Designing an antibody against a ribonuclease P protein

The target was the ribonuclease P protein component from an unclassified Parcubacteria group organism.

Target sequence: MLPKPHRLNRSKDISHVFQKGRSFFTKILGFKVVKNHLGVSRFGIITSIKVEKRATKRNKIKRRIREIIRLKLPDIKEGYDFLIIALPPIVDKNYQEISETIHQILQKLKLLNK

Starting antibody Fv, with each chain numbered sequentially: VH: EVQLVESGGGLIQPGGSLRLSCAASGLLFEYHDMSWVRQAPGKGLEWVSVINMQGTAEYADSVKGRFTISRDNSKNTLYLQMNSLRAEDTAVYYCARVNLALDSWGQGTLVTVSS VL: DIQMTQSPSSLSASVGDRVTITCQASQDIEILLNWYQQKPGKAPKLLIYDADNLQTGVPSRFSGSGSGTDFTFTISSLQPEDIATYYCQQNYSYPWTFGQGTRLEIK

A model of the two together, with the target as the first chain:
Amino acid sequence: MLPKPHRLNRSKDISHVFQKGRSFFTKILGFKVVKNHLGVSRFGIITSIKVEKRATKRNKIKRRIREIIRLKLPDIKEGYDFLIIALPPIVDKNYQEISETIHQILQKLKLLNK
Amino acid sequence: EVQLVESGGGLIQPGGSLRLSCAASGLLFEYHDMSWVRQAPGKGLEWVSVINMQGTAEYADSVKGRFTISRDNSKNTLYLQMNSLRAEDTAVYYCARVNLALDSWGQGTLVTVSS
Amino acid sequence: DIQMTQSPSSLSASVGDRVTITCQASQDIEILLNWYQQKPGKAPKLLIYDADNLQTGVPSRFSGSGSGTDFTFTISSLQPEDIATYYCQQNYSYPWTFGQGTRLEIK
């Protein structure tokens, strides 16, 4: 689980990212990202029945993404709200492939500290 | 592969109305912001409008109040309703996906406004 | 509105030449500057996004740089298939605006 200050879970905040965030999508997942004014970055993970019909499997995808973000937290710039959106091809990907994709997206968005 | 196909262009008299469609495939359409961009013959590119995934829209001043962007996510289709058309609206109209920039474009549909 | 000014408006160069096009924004747009190629009779194609990111599938001879108000687009070694008009575009604020275009011809 992500540390509590890094969770984006209020519907108003999630809606704000959908409305105002910049979008960057790859084949297996996408990001929507907007600056916040909080001094910390917050993350929400989105899956849908179009990705996987079974809730237990959707939750497994969410847990993988949360763990990848948790391990990368020291390297991610603070002050942004993120929505990470799983796309159907993600079901065929292993942990390392998802981790590499997330890293490449953060790199291209210039949201890594290094 | 993302494919965008515009339709609905044609010849129309000034003051008339026309609706453009953009059929999208190869993407989860509902997750993407979408845009219209136009190009008058022999001229440069002009941004027309954008609609986000929740249906909130922005417009260029030259079309505000006359054009309406909309989307039907169940049909993977983007629309541009053009009312009160003027000669200066004559252009090729492109549909494009927003992915940081305009990363996928249709081939365009020609709108000619002439008496 | 943010005005985008490209220089030059047109240029002619030989195969193998290094080509440089500049784009100036009328105000600070951070890095939110994109470059498009449009070949005659075709739709535009994204080449560079956010100033310096190469779009997937675009040859590495294309590059971009800059931030703030001054941006540069470079073709390191011009190829015959690069004949096109090139546009910069800001998407920092609405309305999104394009430069006037740079027509590139090959001698």

All structures and binding outcomes described here were computed, not measured.

The first candidate, light-chain I31F + N91S, was predicted to stabilize the complex and became the template. In CDR-L1, F31 lay against target K110 as the isoleucine had, while S91 in CDR-L3 brushed target R22. The backbone of light-chain D50 also gained a hydrogen bond to K110. A broad ring may suit the hydrocarbon stem of a lysine, though neither mutation was tested alone.

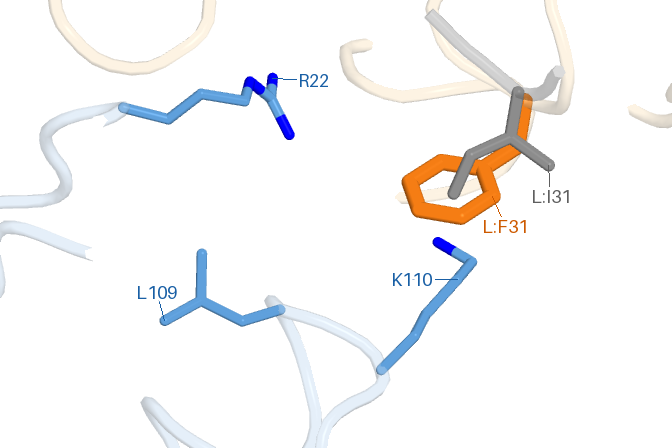
Light-chain I31F near target R22, L109 and K110, with the old side chain gray, the new one orange and target residues blue. Each close-up shows one of several predicted models, with close polar atoms joined by dashes; the text goes by what most predictions agree on, which may be fewer bonds.

Light-chain D52Q + N53H, both in CDR-L2, was expected to hurt. Neutral Q52 gave up the aspartate's salt bridge to target K110. H53 rested against that lysine but lost the asparagine's hydrogen bond to the backbone of target K108. Trading polar bonds for loose contact probably explained the setback, and the template stayed.

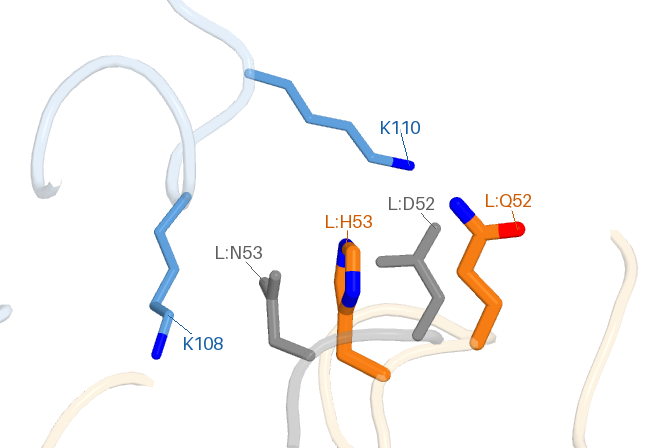
Light-chain D52Q + N53H with target K108 and K110.

Heavy-chain E30N + light-chain D50E left predicted stability about the same and was not kept. The longer E50 preserved both the salt bridge to target R22 and the backbone hydrogen bond to target K110. In CDR-H1, N30 lost the glutamate's salt bridge and only grazed target K50, suggesting that this charge pair was dispensable.

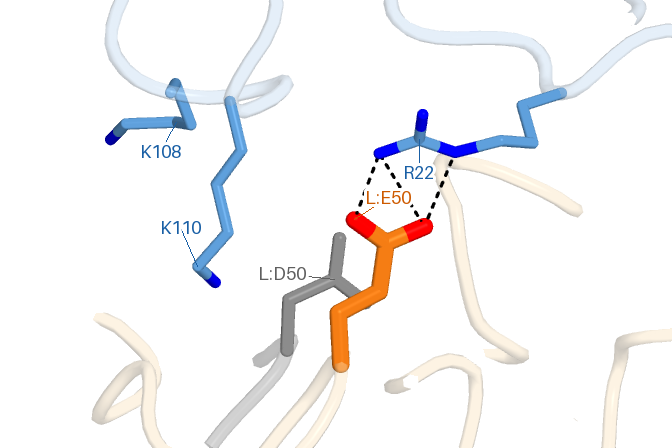
Light-chain D50E with target R22, K108 and K110.

Heavy-chain N99I + light-chain D50N + D52Y was predicted to destabilize the complex severely. No reliable binding pose emerged, so the new contacts could not be read. In the template, N99 of CDR-H3 had sat against target F24 and F25 and hydrogen-bonded to the F25 backbone, which an isoleucine side chain cannot do. The acids that paired with target R22 and K110 were gone too.

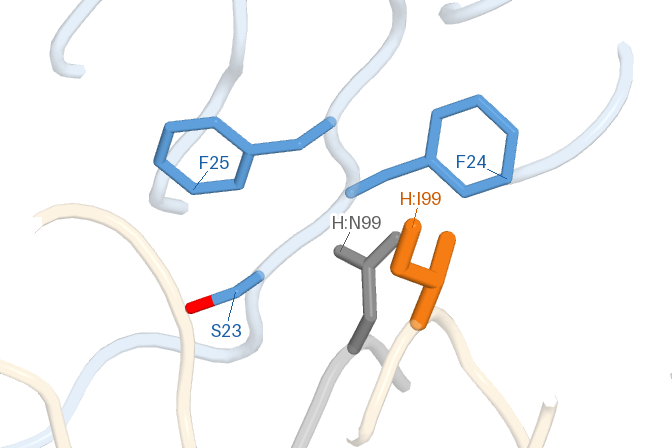
Heavy-chain N99I with target S23, F24 and F25.

Heavy-chain L28V + light-chain D50Q was expected to hurt as well. The shorter V28 in CDR-H1 no longer reached target L87. Q50 exchanged the salt bridge to target R22 for a hydrogen bond and added another to the target K108 backbone. Since Q50 remained well connected, the lost hydrophobic contact was a plausible cause.

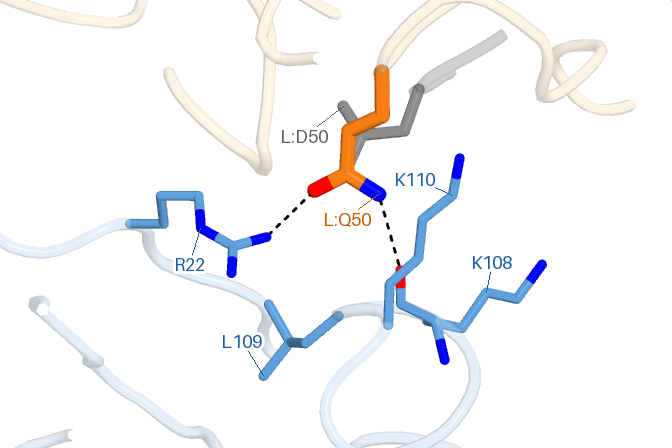
Light-chain D50Q with target R22, K108, L109 and K110.

With light-chain D52V + N53F, the prediction was a strongly destabilized complex. V52 hardly met target K110, where aspartate had formed a salt bridge, and F53 leaned on K110 instead of bonding to the target K108 backbone. Hydrophobic side chains seemed a poor answer to this lysine-rich stretch.

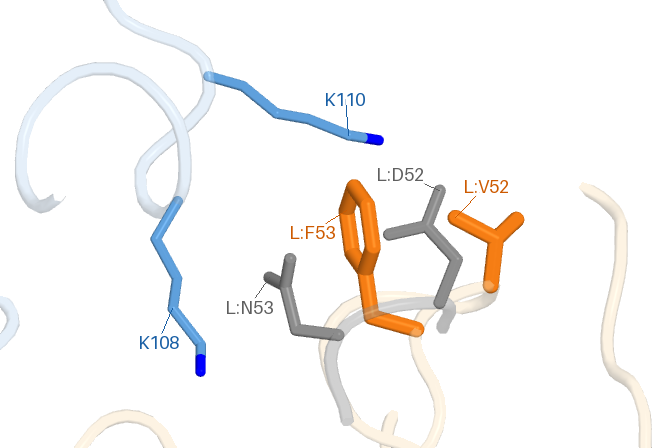
Light-chain D52V + N53F with target K108 and K110.

Heavy-chain E30W + N99W was expected to hurt badly. W30 lay against target K50 without the former salt bridge. W99 kept the contacts with target F24 and F25 and even the hydrogen bond to the F25 backbone, while light-chain Y49 lost touch with F24. The bulky ring may have crowded the site, but the contacts alone did not explain so large a drop.

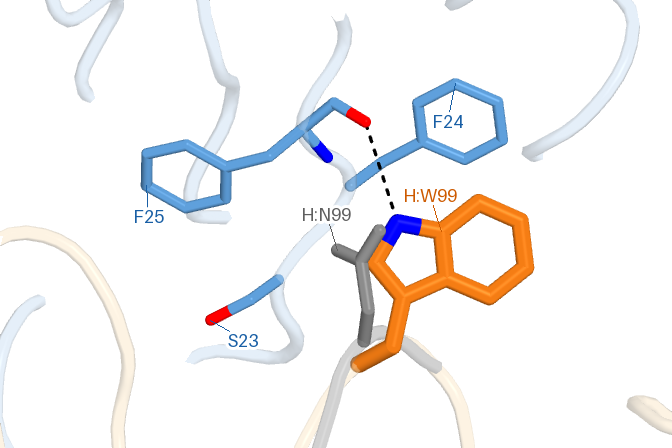
Heavy-chain N99W with target S23, F24 and F25.

Light-chain F31D + N53S was expected neither to help nor to hurt, so the template was unchanged. D31 replaced the ring's contact with target K110 by a salt bridge, while the small S53 let go of target K108. The gain and loss may have cancelled, and N53 evidently could be spared in this setting.

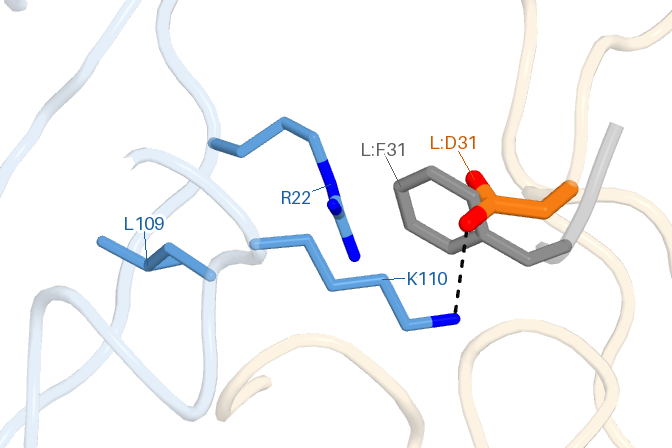
Light-chain F31D with target R22, L109 and K110.

Heavy-chain Y31D + Q54T + N99S was predicted to destabilize the complex greatly. Y31 in CDR-H1 had covered target F18, F25 and I85, with its backbone bonded to target K32. D31 touched only target F25 and L87, placing a charge on a greasy patch. T54 in CDR-H2 traded a hydrogen bond to target S15 for contact with F18, and S99 left target F24 and F25 to bond with the S23 backbone. Weaker coverage of the hydrophobic surface was a likely cause.

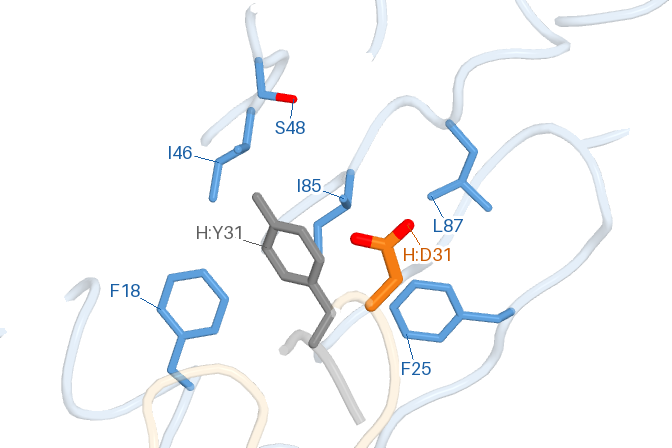
Heavy-chain Y31D with target F18, F25, I46, S48, I85 and L87.

Heavy-chain Q54R + light-chain D50N was expected to help, and both mutations entered the template. R54 settled against target F18, giving up the glutamine's contacts with target S15 and Q19. Arginine's long, flat-ended side chain often sits well on aromatic rings. N50 lost the links to target R22 and K110 but hydrogen-bonded to the target K108 backbone. Whichever mutation drove the gain, the R22 salt bridge was not required, and D50N alone seemed unlikely to explain the earlier loss of a reliable pose.

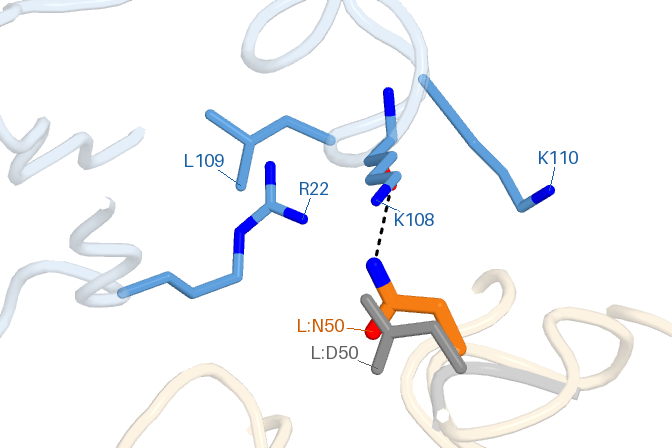
Light-chain D50N with target R22, K108, L109 and K110.

A large predicted destabilization followed from heavy-chain N99H + light-chain N50S. H99 touched target F24 and F25 and retained the hydrogen bond to the F25 backbone. S50 lost the bond to the target K108 backbone, while its own backbone bonded to target K110. As with tryptophan, keeping the bond at position 99 was not enough, hinting that asparagine's size and shape mattered too.

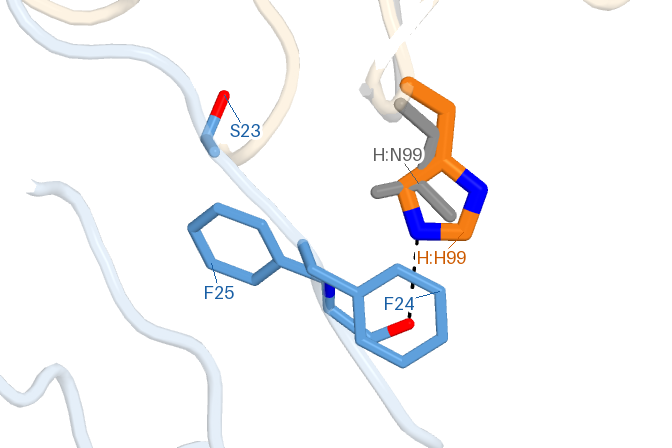
Heavy-chain N99H with target S23, F24 and F25.

Heavy-chain R54Y + light-chain Y49E + D52Y was expected to hurt considerably. Y54 stayed on target F18, and the framework residue E49 made a salt bridge to target K108, which the tyrosine had only skimmed. However, Y52 merely lay against target K110, and heavy-chain M53 came away from target K32. The new salt bridge apparently could not offset losses that included the one at K110.

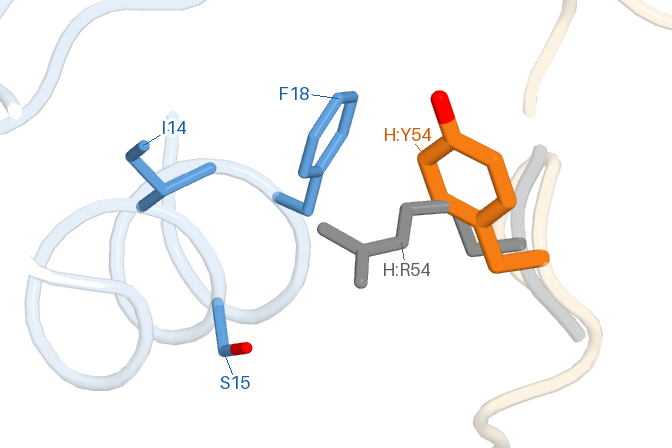
Heavy-chain R54Y with target I14, S15 and F18.

Heavy-chain H32Y + T56D + L100I was predicted to stabilize the complex and was carried forward as the template. Each residue kept its partners: Y32 in CDR-H1 on target F25, D56 in CDR-H2 on target Q19, and I100 in CDR-H3 on target F24 and L109, with its backbone bonded to that of target S23. Heavy-chain R54 gained contact with target S15. Such similar contacts did not settle the cause, though a larger ring at 32 or an added acid facing a basic protein could have contributed.

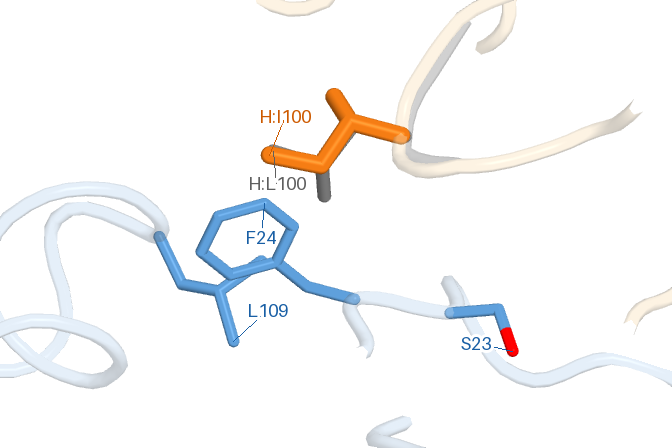
Heavy-chain L100I with target S23, F24 and L109.

The pair heavy-chain Y32V + light-chain D52N was expected to hurt. V32 made no lasting contact where tyrosine had met target F25, and N52 reduced the salt bridge with target K110 to a hydrogen bond. Asparagine is nearly the same shape as aspartate, so any cost at 52 probably came from the missing charge.

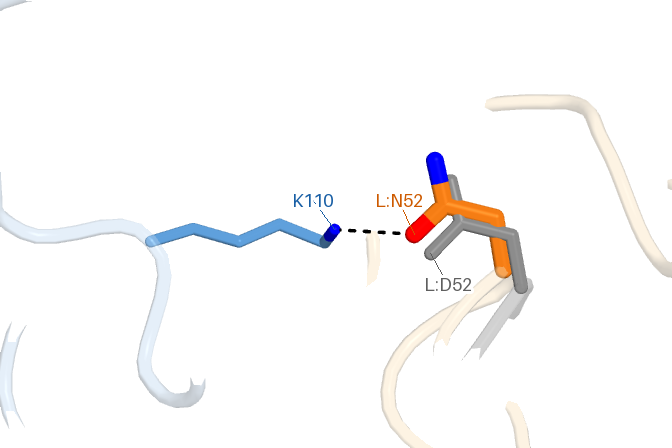
Light-chain D52N with target K110.

Heavy-chain V98I + I100L + light-chain F31I made little predicted difference and was not adopted. Position 98 in CDR-H3 stayed clear of the target, and L100 reproduced the isoleucine's contacts. I31 held target K110 but lost the ring's contact with target L109. Two of these mutations restored starting residues, suggesting that neither I100 nor F31 was decisive by itself.

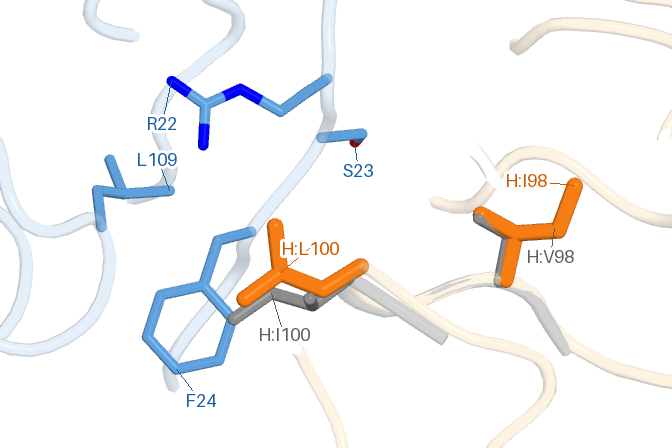
Heavy-chain V98I + I100L with target R22, S23, F24 and L109.

For heavy-chain R54H + light-chain F31Q, the complex was predicted to be less stable. H54 remained on target F18 but lost the arginine's packing and hydrogen bond at target S15. Q31 touched target K110 but not L109. Because the previous candidate had tolerated losing that L109 contact, the shorter reach at 54 was the likelier cause.

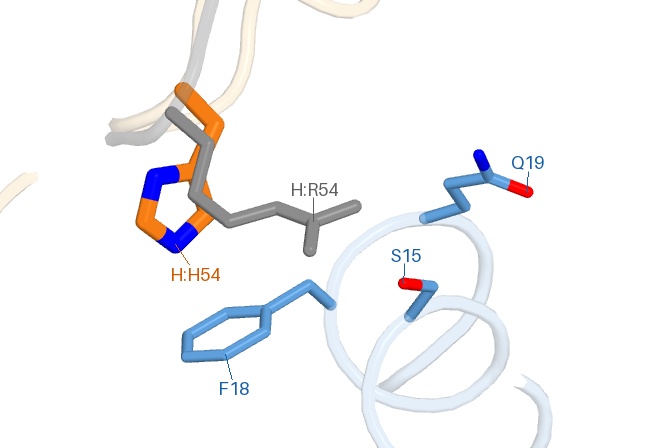
Heavy-chain R54H with target S15, F18 and Q19.

Heavy-chain D33Q + R54S was expected to hurt a great deal. Q33 in CDR-H1 lost the salt bridge to target K32 and only brushed target G21. S54 left target S15 and F18 for a glancing contact with Q19. Heavy-chain L28 and D56 also lost their partners, target L87 and Q19, suggesting a wider loosening of the heavy chain's hold.

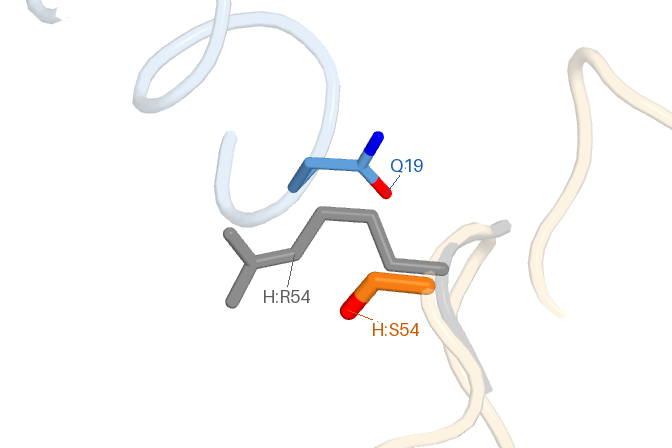
Heavy-chain R54S near target Q19, with the old binder laid onto the new pose.

Heavy-chain N99I + light-chain Y49E + D52Q was predicted to destabilize the complex sharply. I99 touched target F25 but lost both the hydrogen bond to its backbone and the contact with F24. E49 only grazed target F24 and K108, and Q52 could not form the salt bridge to target K110. Heavy-chain Y31 also lost target F25 and I85, so the disruption seemed to spread to the hydrophobic patch.

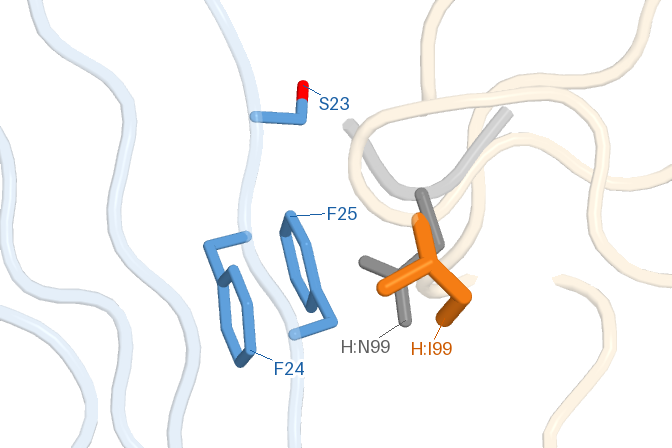
Heavy-chain N99I with target S23, F24 and F25.

The best design overall carried heavy-chain H32Y + Q54R + T56D + L100I and light-chain I31F + D50N + N91S. It was predicted to form a far more stable complex than the starting antibody, with a confidently modelled interface.

Final sequence: VH: EVQLVESGGGLIQPGGSLRLSCAASGLLFEYYDMSWVRQAPGKGLEWVSVINMRGDAEYADSVKGRFTISRDNSKNTLYLQMNSLRAEDTAVYYCARVNIALDSWGQGTLVTVSS VL: DIQMTQSPSSLSASVGDRVTITCQASQDIEFLLNWYQQKPGKAPKLLIYNADNLQTGVPSRFSGSGSGTDFTFTISSLQPEDIATYYCQQSYSYPWTFGQGTRLEIK

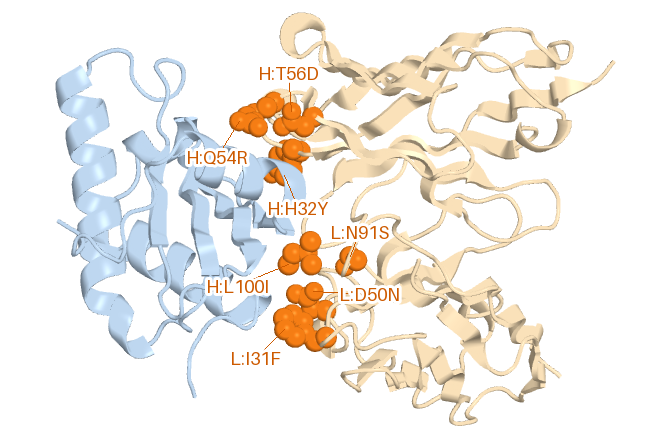
The final complex, with the target pale blue, the binder pale orange and side chains that differ from the start shown as orange spheres.

On this target, the predictions favored hydrophobic cover combined with well-placed polar bonds. Heavy-chain Y31 and Y32 supplied aromatic rings for target F25, with Y31 extending over I85, L87 and P88, and heavy-chain L28 also reaching L87. Along the target strand from S23 to F25, the favored arrangement was asparagine at heavy-chain 99 beside leucine or isoleucine at 100, both hydrogen-bonded to the target's backbone. At heavy-chain 54, arginine was favored, spanning target S15 and F18.

The predictions also favored acids at light-chain 52, facing target K110, and heavy-chain 33, facing target K32, although the latter was changed only once. Salt bridges to target R22 and K50 appeared optional, a neutral asparagine at light-chain 50 could bond to the target K108 backbone, and light-chain 31 accepted hydrophobic or acidic residues.

Because mutations always came in groups, these preferences are inferences. Still, every candidate that replaced heavy-chain N99 or light-chain D52 was predicted to destabilize the complex, so those changes look best avoided, along with shrinking the side chains that cover the target's hydrophobic patch.